Antibody Fv design against UPF0235 protein H0X06_02730 from Dependentiae bacterium

Target sequence: MTCVVTVKVIPNSGKVSFSLDSSGRFKVHLKSLPVDGKANKELLQLFAKALEIPSADISIVSGLTSRLKRLRITGPLTLNDVMSKLGFALQTTFLK

Starting Fv, numbered sequentially within each chain: VH: DVQLQESGPSLVKPSQTLSLTCSVTGDSITRRSGSWIRKFPGNRLEYMGYVSSDGRTYYNPSLKSRISITRDTSKNQYYLDLNSVTTEDTATYYCANFRLSYWGQGTLVTVSA VL: DIVLTQSPATLSVTPGNSVSLSCRASQSIDDELHWYQQKSHESPRLLIKFANILQSGIPSRFSGSGSGTDFTLSINSVETEDFGMYFCQQHYSLPFTFGGGTKLEIK

Predicted structure:
Amino acid sequence: MTCVVTVKVIPNSGKVSFSLDSSGRFKVHLKSLPVDGKANKELLQLFAKALEIPSADISIVSGLTSRLKRLRITGPLTLNDVMSKLGFALQTTFLK
Amino acid sequence: DVQLQESGPSLVKPSQTLSLTCSVTGDSITRRSGSWIRKFPGNRLEYMGYVSSDGRTYYNPSLKSRISITRDTSKNQYYLDLNSVTTEDTATYYCANFRLSYWGQGTLVTVSA
Amino acid sequence: DIVLTQSPATLSVTPGNSVSLSCRASQSIDDELHWYQQKSHESPRLLIKFANILQSGIPSRFSGSGSGTDFTLSINSVETEDFGMYFCQQHYSLPFTFGGGTKLEIK
Repeated sequence: MTCVVTVKVIPNSGKVSFSLDSSGRFKVHLKSLPVDGKANKELLQLFAKALEIPSADISIVSGLTSRLKRLRITGPLTLNDVMSKLGFALQTTFLK
Repeated sequence: DVQLQESGPSLVKPSQTLSLTCSVTGDSITRRSGSWIRKFPGNRLEYMGYVSSDGRTYYNPSLKSRISITRDTSKNQYYLDLNSVTTEDTATYYCANFRLSYWGQGTLVTVSA
Repeated sequence: DIVLTQSPATLSVTPGNSVSLSCRASQSIDDELHWYQQKSHESPRLLIKFANILQSGIPSRFSGSGSGTDFTLSINSVETEDFGMYFCQQHYSLPFTFGGGTKLEIK
């Protein structure tokens, strides 16, 4: 199974954080500078950790050089599962 | 600190089911996944599978339908069942987290008539 | 399955000398290569994660390098407590796999 999520990336931030906007789109602050694919790598690692999936199951399918990116997630997770697991990660990070 | 401890029989007869428990202290498994790994004589490690924090499972195809990984969040435990064992299933069995950054101490299970 | 090939199988070293252990992946795994130490009668201990990040509590004489398919674990000035088995592990795709190990022993 495959689902796609849209993410707006804000690189070169003082902290890593996720937020969900009113349209259901994720906004992610990353520490990495937007150079040499570092921000893209950080983004993918962050999502793979939060979803508990191997790195091969998540990729950027559009927006490699854009702050608005589409991520493909392969495997058994539905879009609702993804949104739920990321919502928990947001809640945990935010409450800290 | 999180600690994991494997327990179960050290000797299992061929064709029986090997059943192991992983007891977790220092953290709740409600929001954690658990993995099982085994080490054969001769130092070969095999990733067996996991149960995720939301109850999803993965099983290594090498184990086909013989394996079951479950959990009980009220007891803070993970479980491994391996059906129809043979002497080739003799190994030290470990539980660990999904990222394999912390491991239990391991328990040797010998399959012998 | 992604095969990880470790070399050498055995490495004999005099304490105080430095060594390098090799791990080669059968396909690119980006930086998802992790290094473990296992001493006799102990469980594996994570040393290096993501090819080159030192795990908290691990001595700085351990370091890792590489990406893609070729990876190296280095131990600067080997100490007597470093003898044992070393395994590489990929967390890139399921099933996760381990290398066959390198035994580090006293010369």

All structures and all shifts in binding described here were computed, and none was checked by experiment.

Variant 1. Heavy R56Y + light S93G ranked far worse than the baseline, the best design so far and at this point the starting Fv. Heavy R56 in CDR-H2 had rested on target L77, close to the like charge of K85, while light S93 in CDR-L3 only grazed target P54 and A56. The variant could not be placed reliably on the target, and these contacts did not explain why. Neither change was kept.

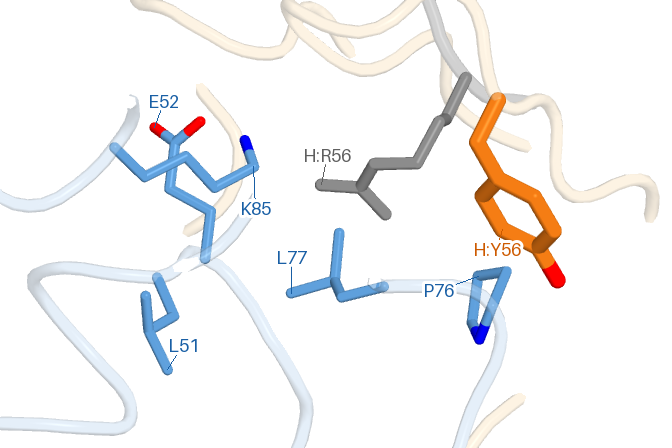
Heavy R56Y near target P76, L77 and K85, with the old side chain in gray, the new one in orange and target residues in blue. In every panel, a dashed line is a polar contact in that particular model; the discussion ignores those that don't recur across predictions.

Variant 2. Heavy S33T + heavy F98I was predicted to diminish binding sharply and was dropped. Heavy S33 in CDR-H1 had hydrogen-bonded to target E52, and heavy F98 in CDR-H3 had lain against target E52 and I53. No dependable complex emerged. A branched side chain may have crowded the hydrogen bond, or isoleucine may have covered this loop less well than a flat ring.

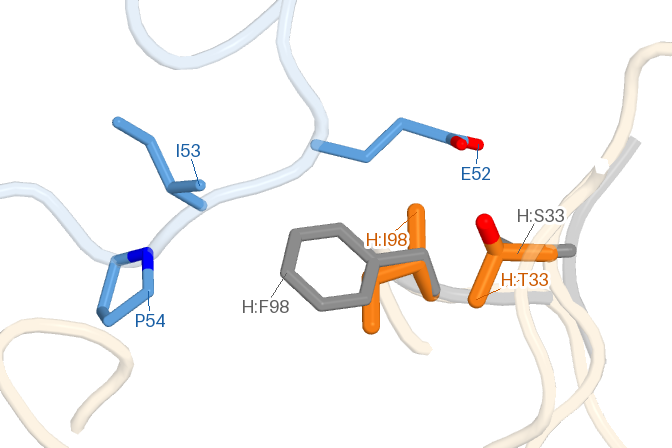
Heavy S33T + heavy F98I, overlaid on the baseline pose, with target E52, I53 and P54.

Variant 3. Heavy S53Y + light H91D was computed to be strongly unfavorable, so the baseline stood. Heavy S53 in CDR-H2 had hydrogen-bonded to target E52 and K85, also using its backbone to reach E52. Light H91 in CDR-L3 had only brushed target P54 and S55. The variant's placement was uncertain, possibly because tyrosine did not suit a polar site fitted to serine, though the new light-chain charge could also have contributed.

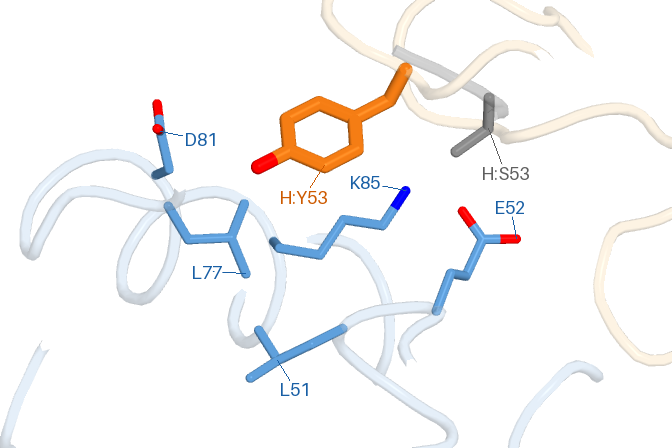
Heavy S53Y beside target E52, L77, D81 and K85.

Variant 4. Heavy S53L + light S93T ranked far below the baseline and was set aside. Leucine had no hydroxyl to continue the side-chain hydrogen bonds from heavy S53 to target E52 and K85, whereas light S93 had little contact to lose. That made the heavy change the likelier cause, although no trustworthy pose was available to confirm it.

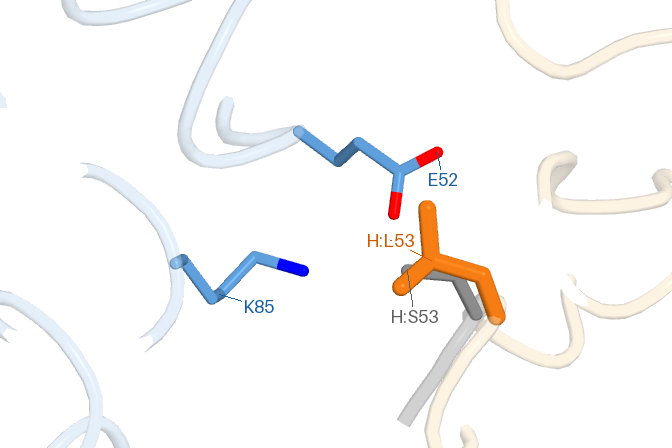
Heavy S53L, overlaid on the baseline pose, with target E52 and K85.

Variant 5. For heavy R31G + heavy Y50F, predicted binding fell steeply, and neither change was retained. Glycine removed the CDR-H1 side chain that had leaned on target F88 and may have loosened the loop. Phenylalanine took the hydroxyl from heavy Y50, a CDR-H2 residue at the fringe of target E52. The complex was too uncertain to show which loss mattered.

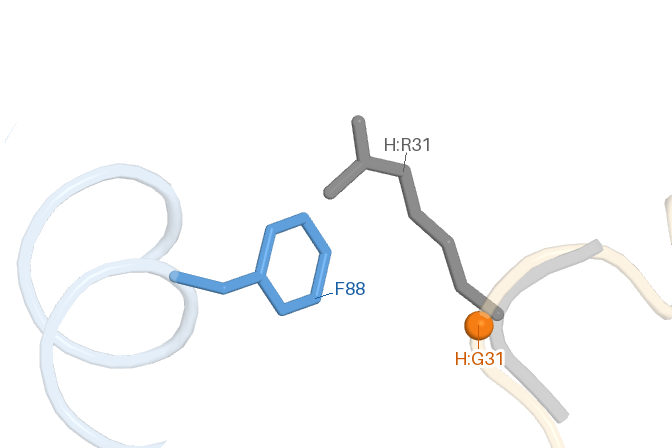
Heavy R31G, overlaid on the baseline pose, with target F88.

Variant 6. Heavy R31H + light F50S ranked about level with the baseline and did not replace it. Histidine lay against target F88 as arginine had, suggesting that this contact did not require a long, charged side chain. In CDR-L2, serine gave up the packing of light F50 on target Q45 and found no lasting partner. The ring seemed dispensable, unless the two changes offset each other.

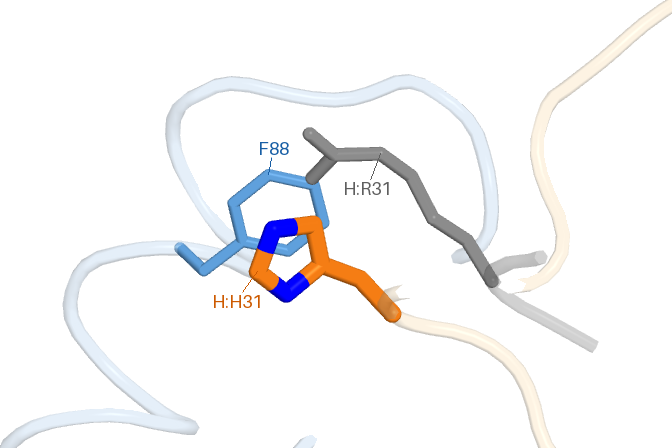
Heavy R31H next to target F88.

Variant 7. Light E32N + light H91T was computed to be unfavorable and was not carried forward. In CDR-L1, asparagine kept the hydrogen bond from light E32 to target S55 but lost the packing against it. Light T91 formed a main-chain hydrogen bond with the S55 backbone, which histidine had hardly reached. The added bond apparently did not make up for what was lost, perhaps the reach or charge of the glutamate.

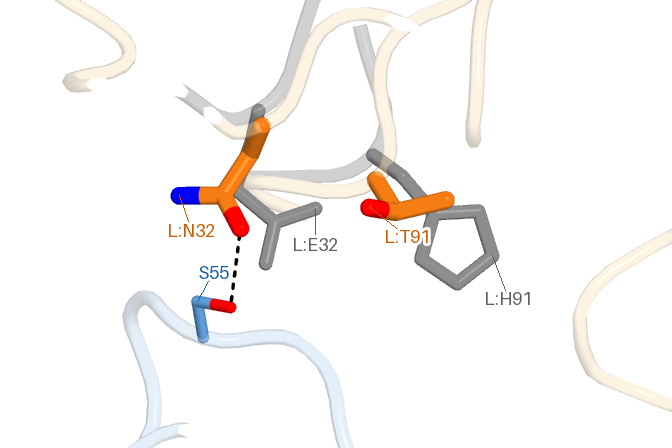
Light E32N + light H91T around target S55.

Variant 8. Heavy R31I + heavy S53H ranked much worse, leaving the baseline in place. Heavy R31 had contacted target F88, and heavy S53 had linked target E52 and K85. No reliable binding mode was found. Isoleucine was chemically a reasonable neighbor for an aromatic ring, so suspicion fell on the bulky histidine at another small serine's expense.

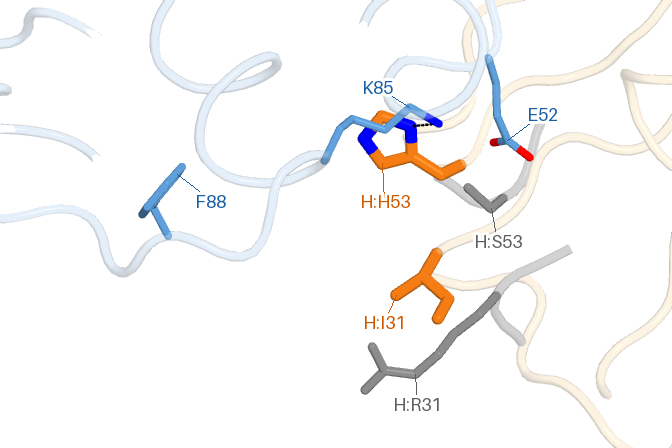
Heavy R31I + heavy S53H with target E52, K85 and F88.

Variant 9. Heavy Y50F + heavy R56S was predicted to diminish binding greatly and was discarded. Serine removed a positive charge near target K85, but it was probably too short to cover target L77 as heavy R56 had. Heavy Y50 again lost its hydroxyl near target E52. With the variant's position unresolved, the two effects could not be separated.

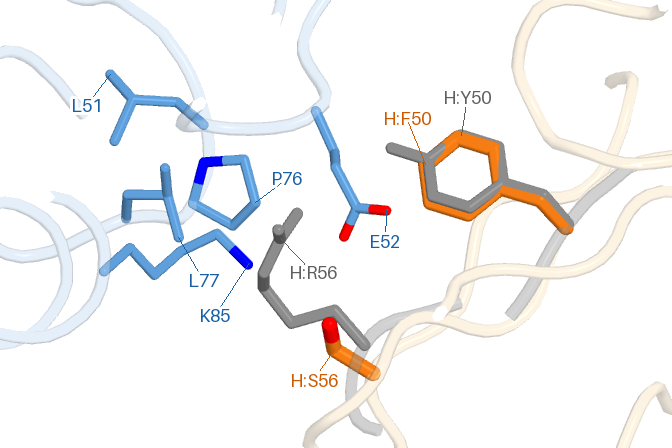
Heavy Y50F + heavy R56S, overlaid on the baseline pose, with target E52, P76, L77 and K85.

Variant 10. Light D31N + light F96Y ranked worse, and the baseline was unchanged. Light D31 in CDR-L1 had formed a salt bridge with target K41 and a hydrogen bond with Q45, while light F96 in CDR-L3 had sat against target P54. The new pose was doubtful. Neutral asparagine could not supply the salt bridge, and tyrosine brought a hydroxyl to a nonpolar contact, so either might have been responsible.

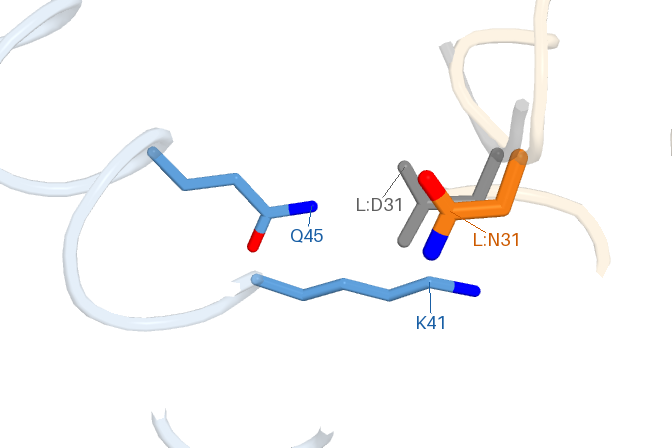
Light D31N facing target K41 and Q45.

Variant 11. Heavy S33R + heavy Y50T was computed to be highly unfavorable and was not adopted. Both original residues had faced target E52, heavy S33 through a hydrogen bond and heavy Y50 only marginally. Arginine could in principle pair with the glutamate, yet no credible complex resulted. It may have been too long for the site, or removing the tyrosine ring may have left the nearby loops unsupported.

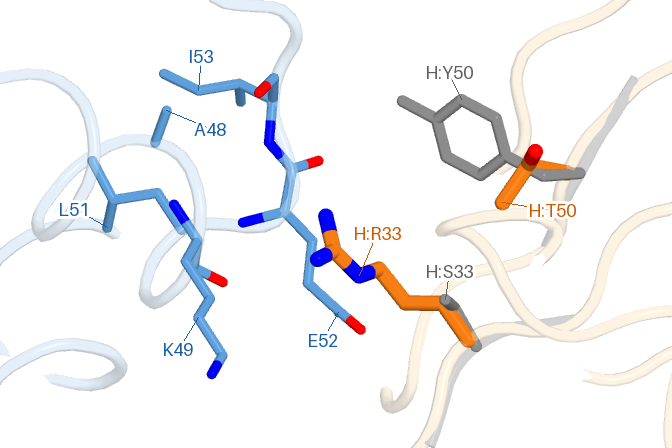
Heavy S33R + heavy Y50T, overlaid on the baseline pose, with target K49, E52 and I53.

Variant 12. Light F50L + light Y92I left predicted binding essentially unchanged, so the baseline stayed. Leucine only skimmed target Q45. In CDR-L3, isoleucine lost the tyrosine's packing on target S55 and A56 but kept the backbone hydrogen bonds to them, which need no particular side chain. Elsewhere, light E32 stopped packing on S55, heavy Y50 bonded to the target E52 backbone, and heavy D54 settled against target K85 while nearing the like charge of E52. Gains and losses seemed to cancel.

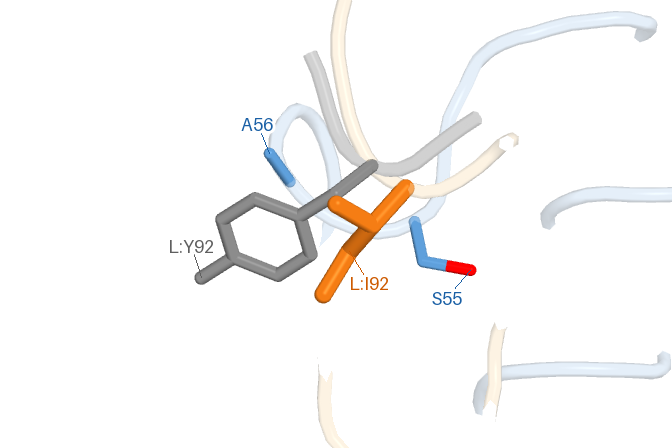
Light Y92I alongside target S55 and A56.

Variant 13. Heavy S52T + light E32R ranked far behind the baseline and was dropped. Heavy S52 in CDR-H2 had scarcely met target E52, whereas light E32 had both hydrogen-bonded to and rested on target S55. The variant had no well-defined pose. Reversing the charge on the side of the interface that holds target K41 and K49 was a plausible cause, but crowding by threonine could not be excluded.

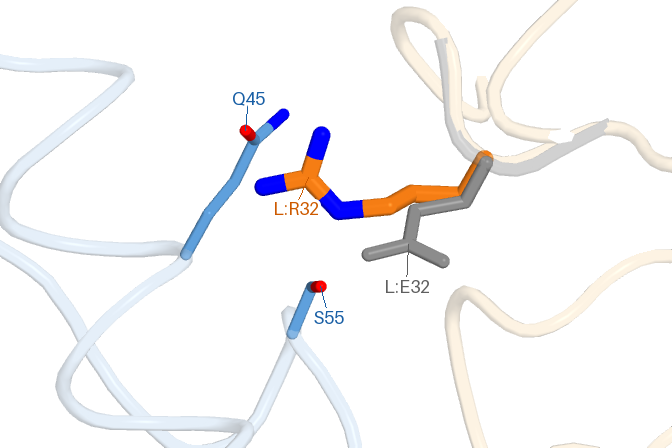
Light E32R, overlaid on the baseline pose, with target Q45 and S55.

Variant 14. A large loss of binding was predicted for heavy S53T + heavy R56S, and neither change was kept. Threonine preserved the hydroxyl with which heavy S53 had engaged target E52 and K85 but added a methyl branch, while serine shortened the side chain that had covered target L77. The arrangement was again uncertain, so it remained open whether even this modest growth at heavy 53 was too much.

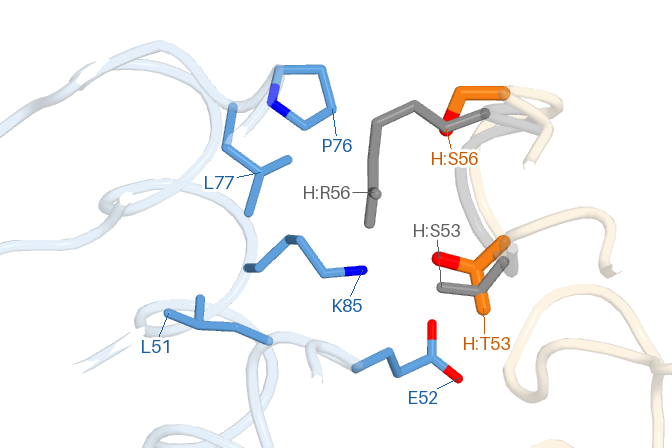
Heavy S53T + heavy R56S, overlaid on the baseline pose, with target E52, L77 and K85.

Variant 15. Heavy S53H + light E32T was computed to be very unfavorable, and the baseline held. The pair disturbed hydrogen-bonding residues on both chains, heavy S53 at target E52 and K85 and light E32 at target S55. No convincing pose remained. Histidine may have been too large and threonine too short, in line with the other replacements at these positions.

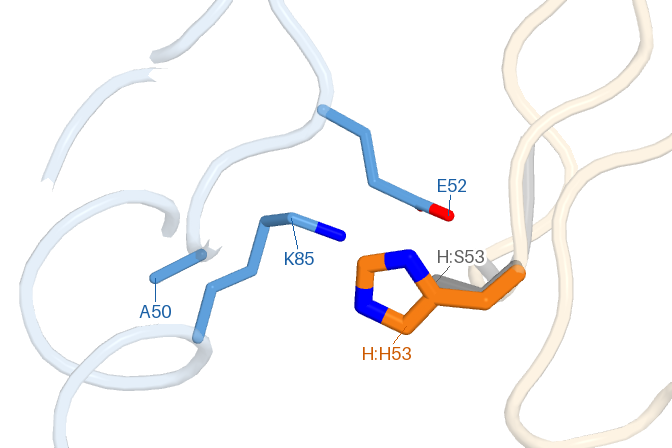
Heavy S53H near target A50, E52 and K85.

Variant 16. Heavy D54F + heavy R56Y was predicted to boost binding and became the new baseline. Heavy D54 in CDR-H2 had made only glancing contact with target L77 and K85, but phenylalanine packed against both and against D81. Tyrosine kept the arginine's contact with L77 without its charge near K85, reached target P76, and hydrogen-bonded to D81 and the P76 backbone. The heavy R31 backbone also gained a hydrogen bond to K85. The rings appeared to suit a patch formed by leucine, proline and the stems of charged side chains. Since heavy R56Y had also been in variant 1, its effect probably depended on the accompanying change.

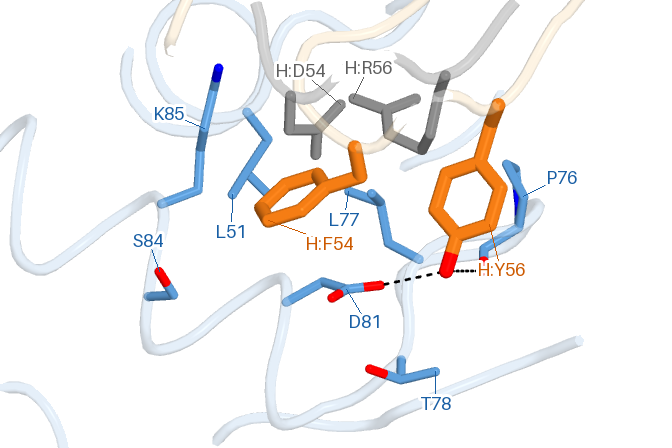
Heavy D54F + heavy R56Y with target P76, L77, D81 and K85.

Variant 17. Heavy F54N + light Y92S ranked far worse than the new baseline and was not kept. Asparagine removed the ring that had covered target L77, D81 and K85, and serine removed the one lying on target S55 and A56. The complex could no longer be modelled with confidence. Isoleucine had been tolerated at light 92 in variant 12, which pointed toward heavy 54, although serine might have been too small a substitute.

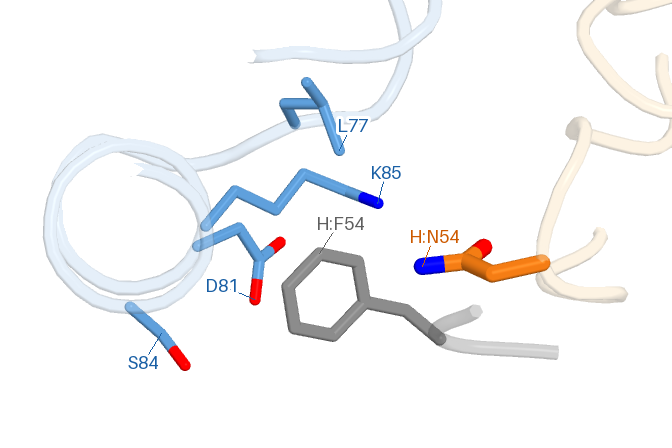
Heavy F54N beside target L77, D81, S84 and K85.

Variant 18. Heavy R31I + light F50E was computed to be favorable, and both changes entered the baseline. Isoleucine preserved the packing on target F88 and the backbone hydrogen bond to K85. Glutamate traded the contact of light F50 with target Q45 for a salt bridge to K49. Light E32 gained a hydrogen bond to Q45 but stopped packing on S55, heavy Y56 settled onto target D81, and heavy R32 came near the like charge of K85. The salt bridge offered the clearest explanation, since serine and leucine at light 50 had come with no gain, but the changes were not tested separately.

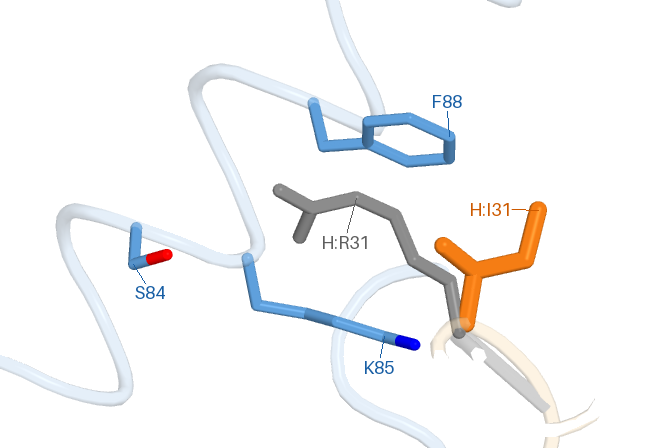
Heavy R31I with target S84, K85 and F88.

The best design was variant 18, carrying heavy R31I + heavy D54F + heavy R56Y + light F50E. It ranked far better than the starting Fv, and its interface was predicted with confidence.

Final Fv: VH: DVQLQESGPSLVKPSQTLSLTCSVTGDSITIRSGSWIRKFPGNRLEYMGYVSSFGYTYYNPSLKSRISITRDTSKNQYYLDLNSVTTEDTATYYCANFRLSYWGQGTLVTVSA VL: DIVLTQSPATLSVTPGNSVSLSCRASQSIDDELHWYQQKSHESPRLLIKEANILQSGIPSRFSGSGSGTDFTLSINSVETEDFGMYFCQQHYSLPFTFGGGTKLEIK

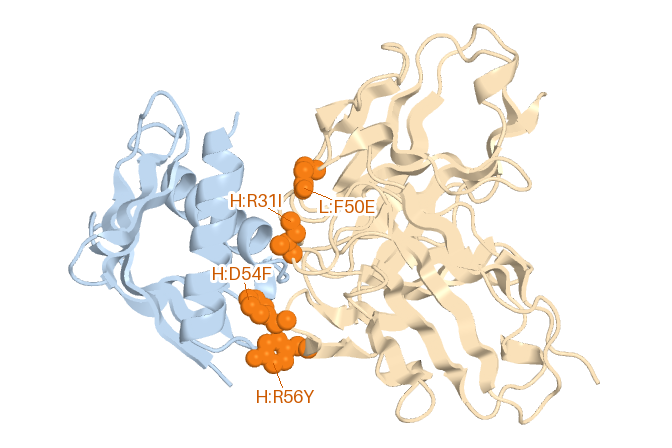
The whole final complex, with the target in pale blue, the binder in pale orange and the side chains that differ from the start as orange spheres.

On the heavy chain, the predictions favored small hydroxyl side chains around target E52 and K85, with S33 bonding to E52 and S53 to K85. They favored aromatic rings at heavy 54 and 56 over target P76, L77 and D81, the tyrosine also hydrogen-bonding to D81. Heavy 31 accepted arginine, histidine or isoleucine against target F88. Heavy F98 covered the target E52 to P54 loop, and heavy R99, never varied, lay on target K49 and bonded to the backbone of A48 and I53.

On the light chain, the predictions favored acidic residues along the target's K41 to K49 face: D31 for K41 and Q45, E32 for Q45 and S55, and E50 for K49. Nonpolar light L94 and F96 met target P54, and light 92 paired through its backbone with target S55 and A56, as either tyrosine or isoleucine.

The computed results argued against enlarging heavy S33 or S53, replacing heavy Y50, cutting heavy 31 to glycine or heavy 56 to serine, giving up the ring at heavy 54 or 98, and removing the charge from light D31 or E32. Every change was made as one of a pair, so these preferences were inferred from patterns, with the most repeated support for keeping heavy S53.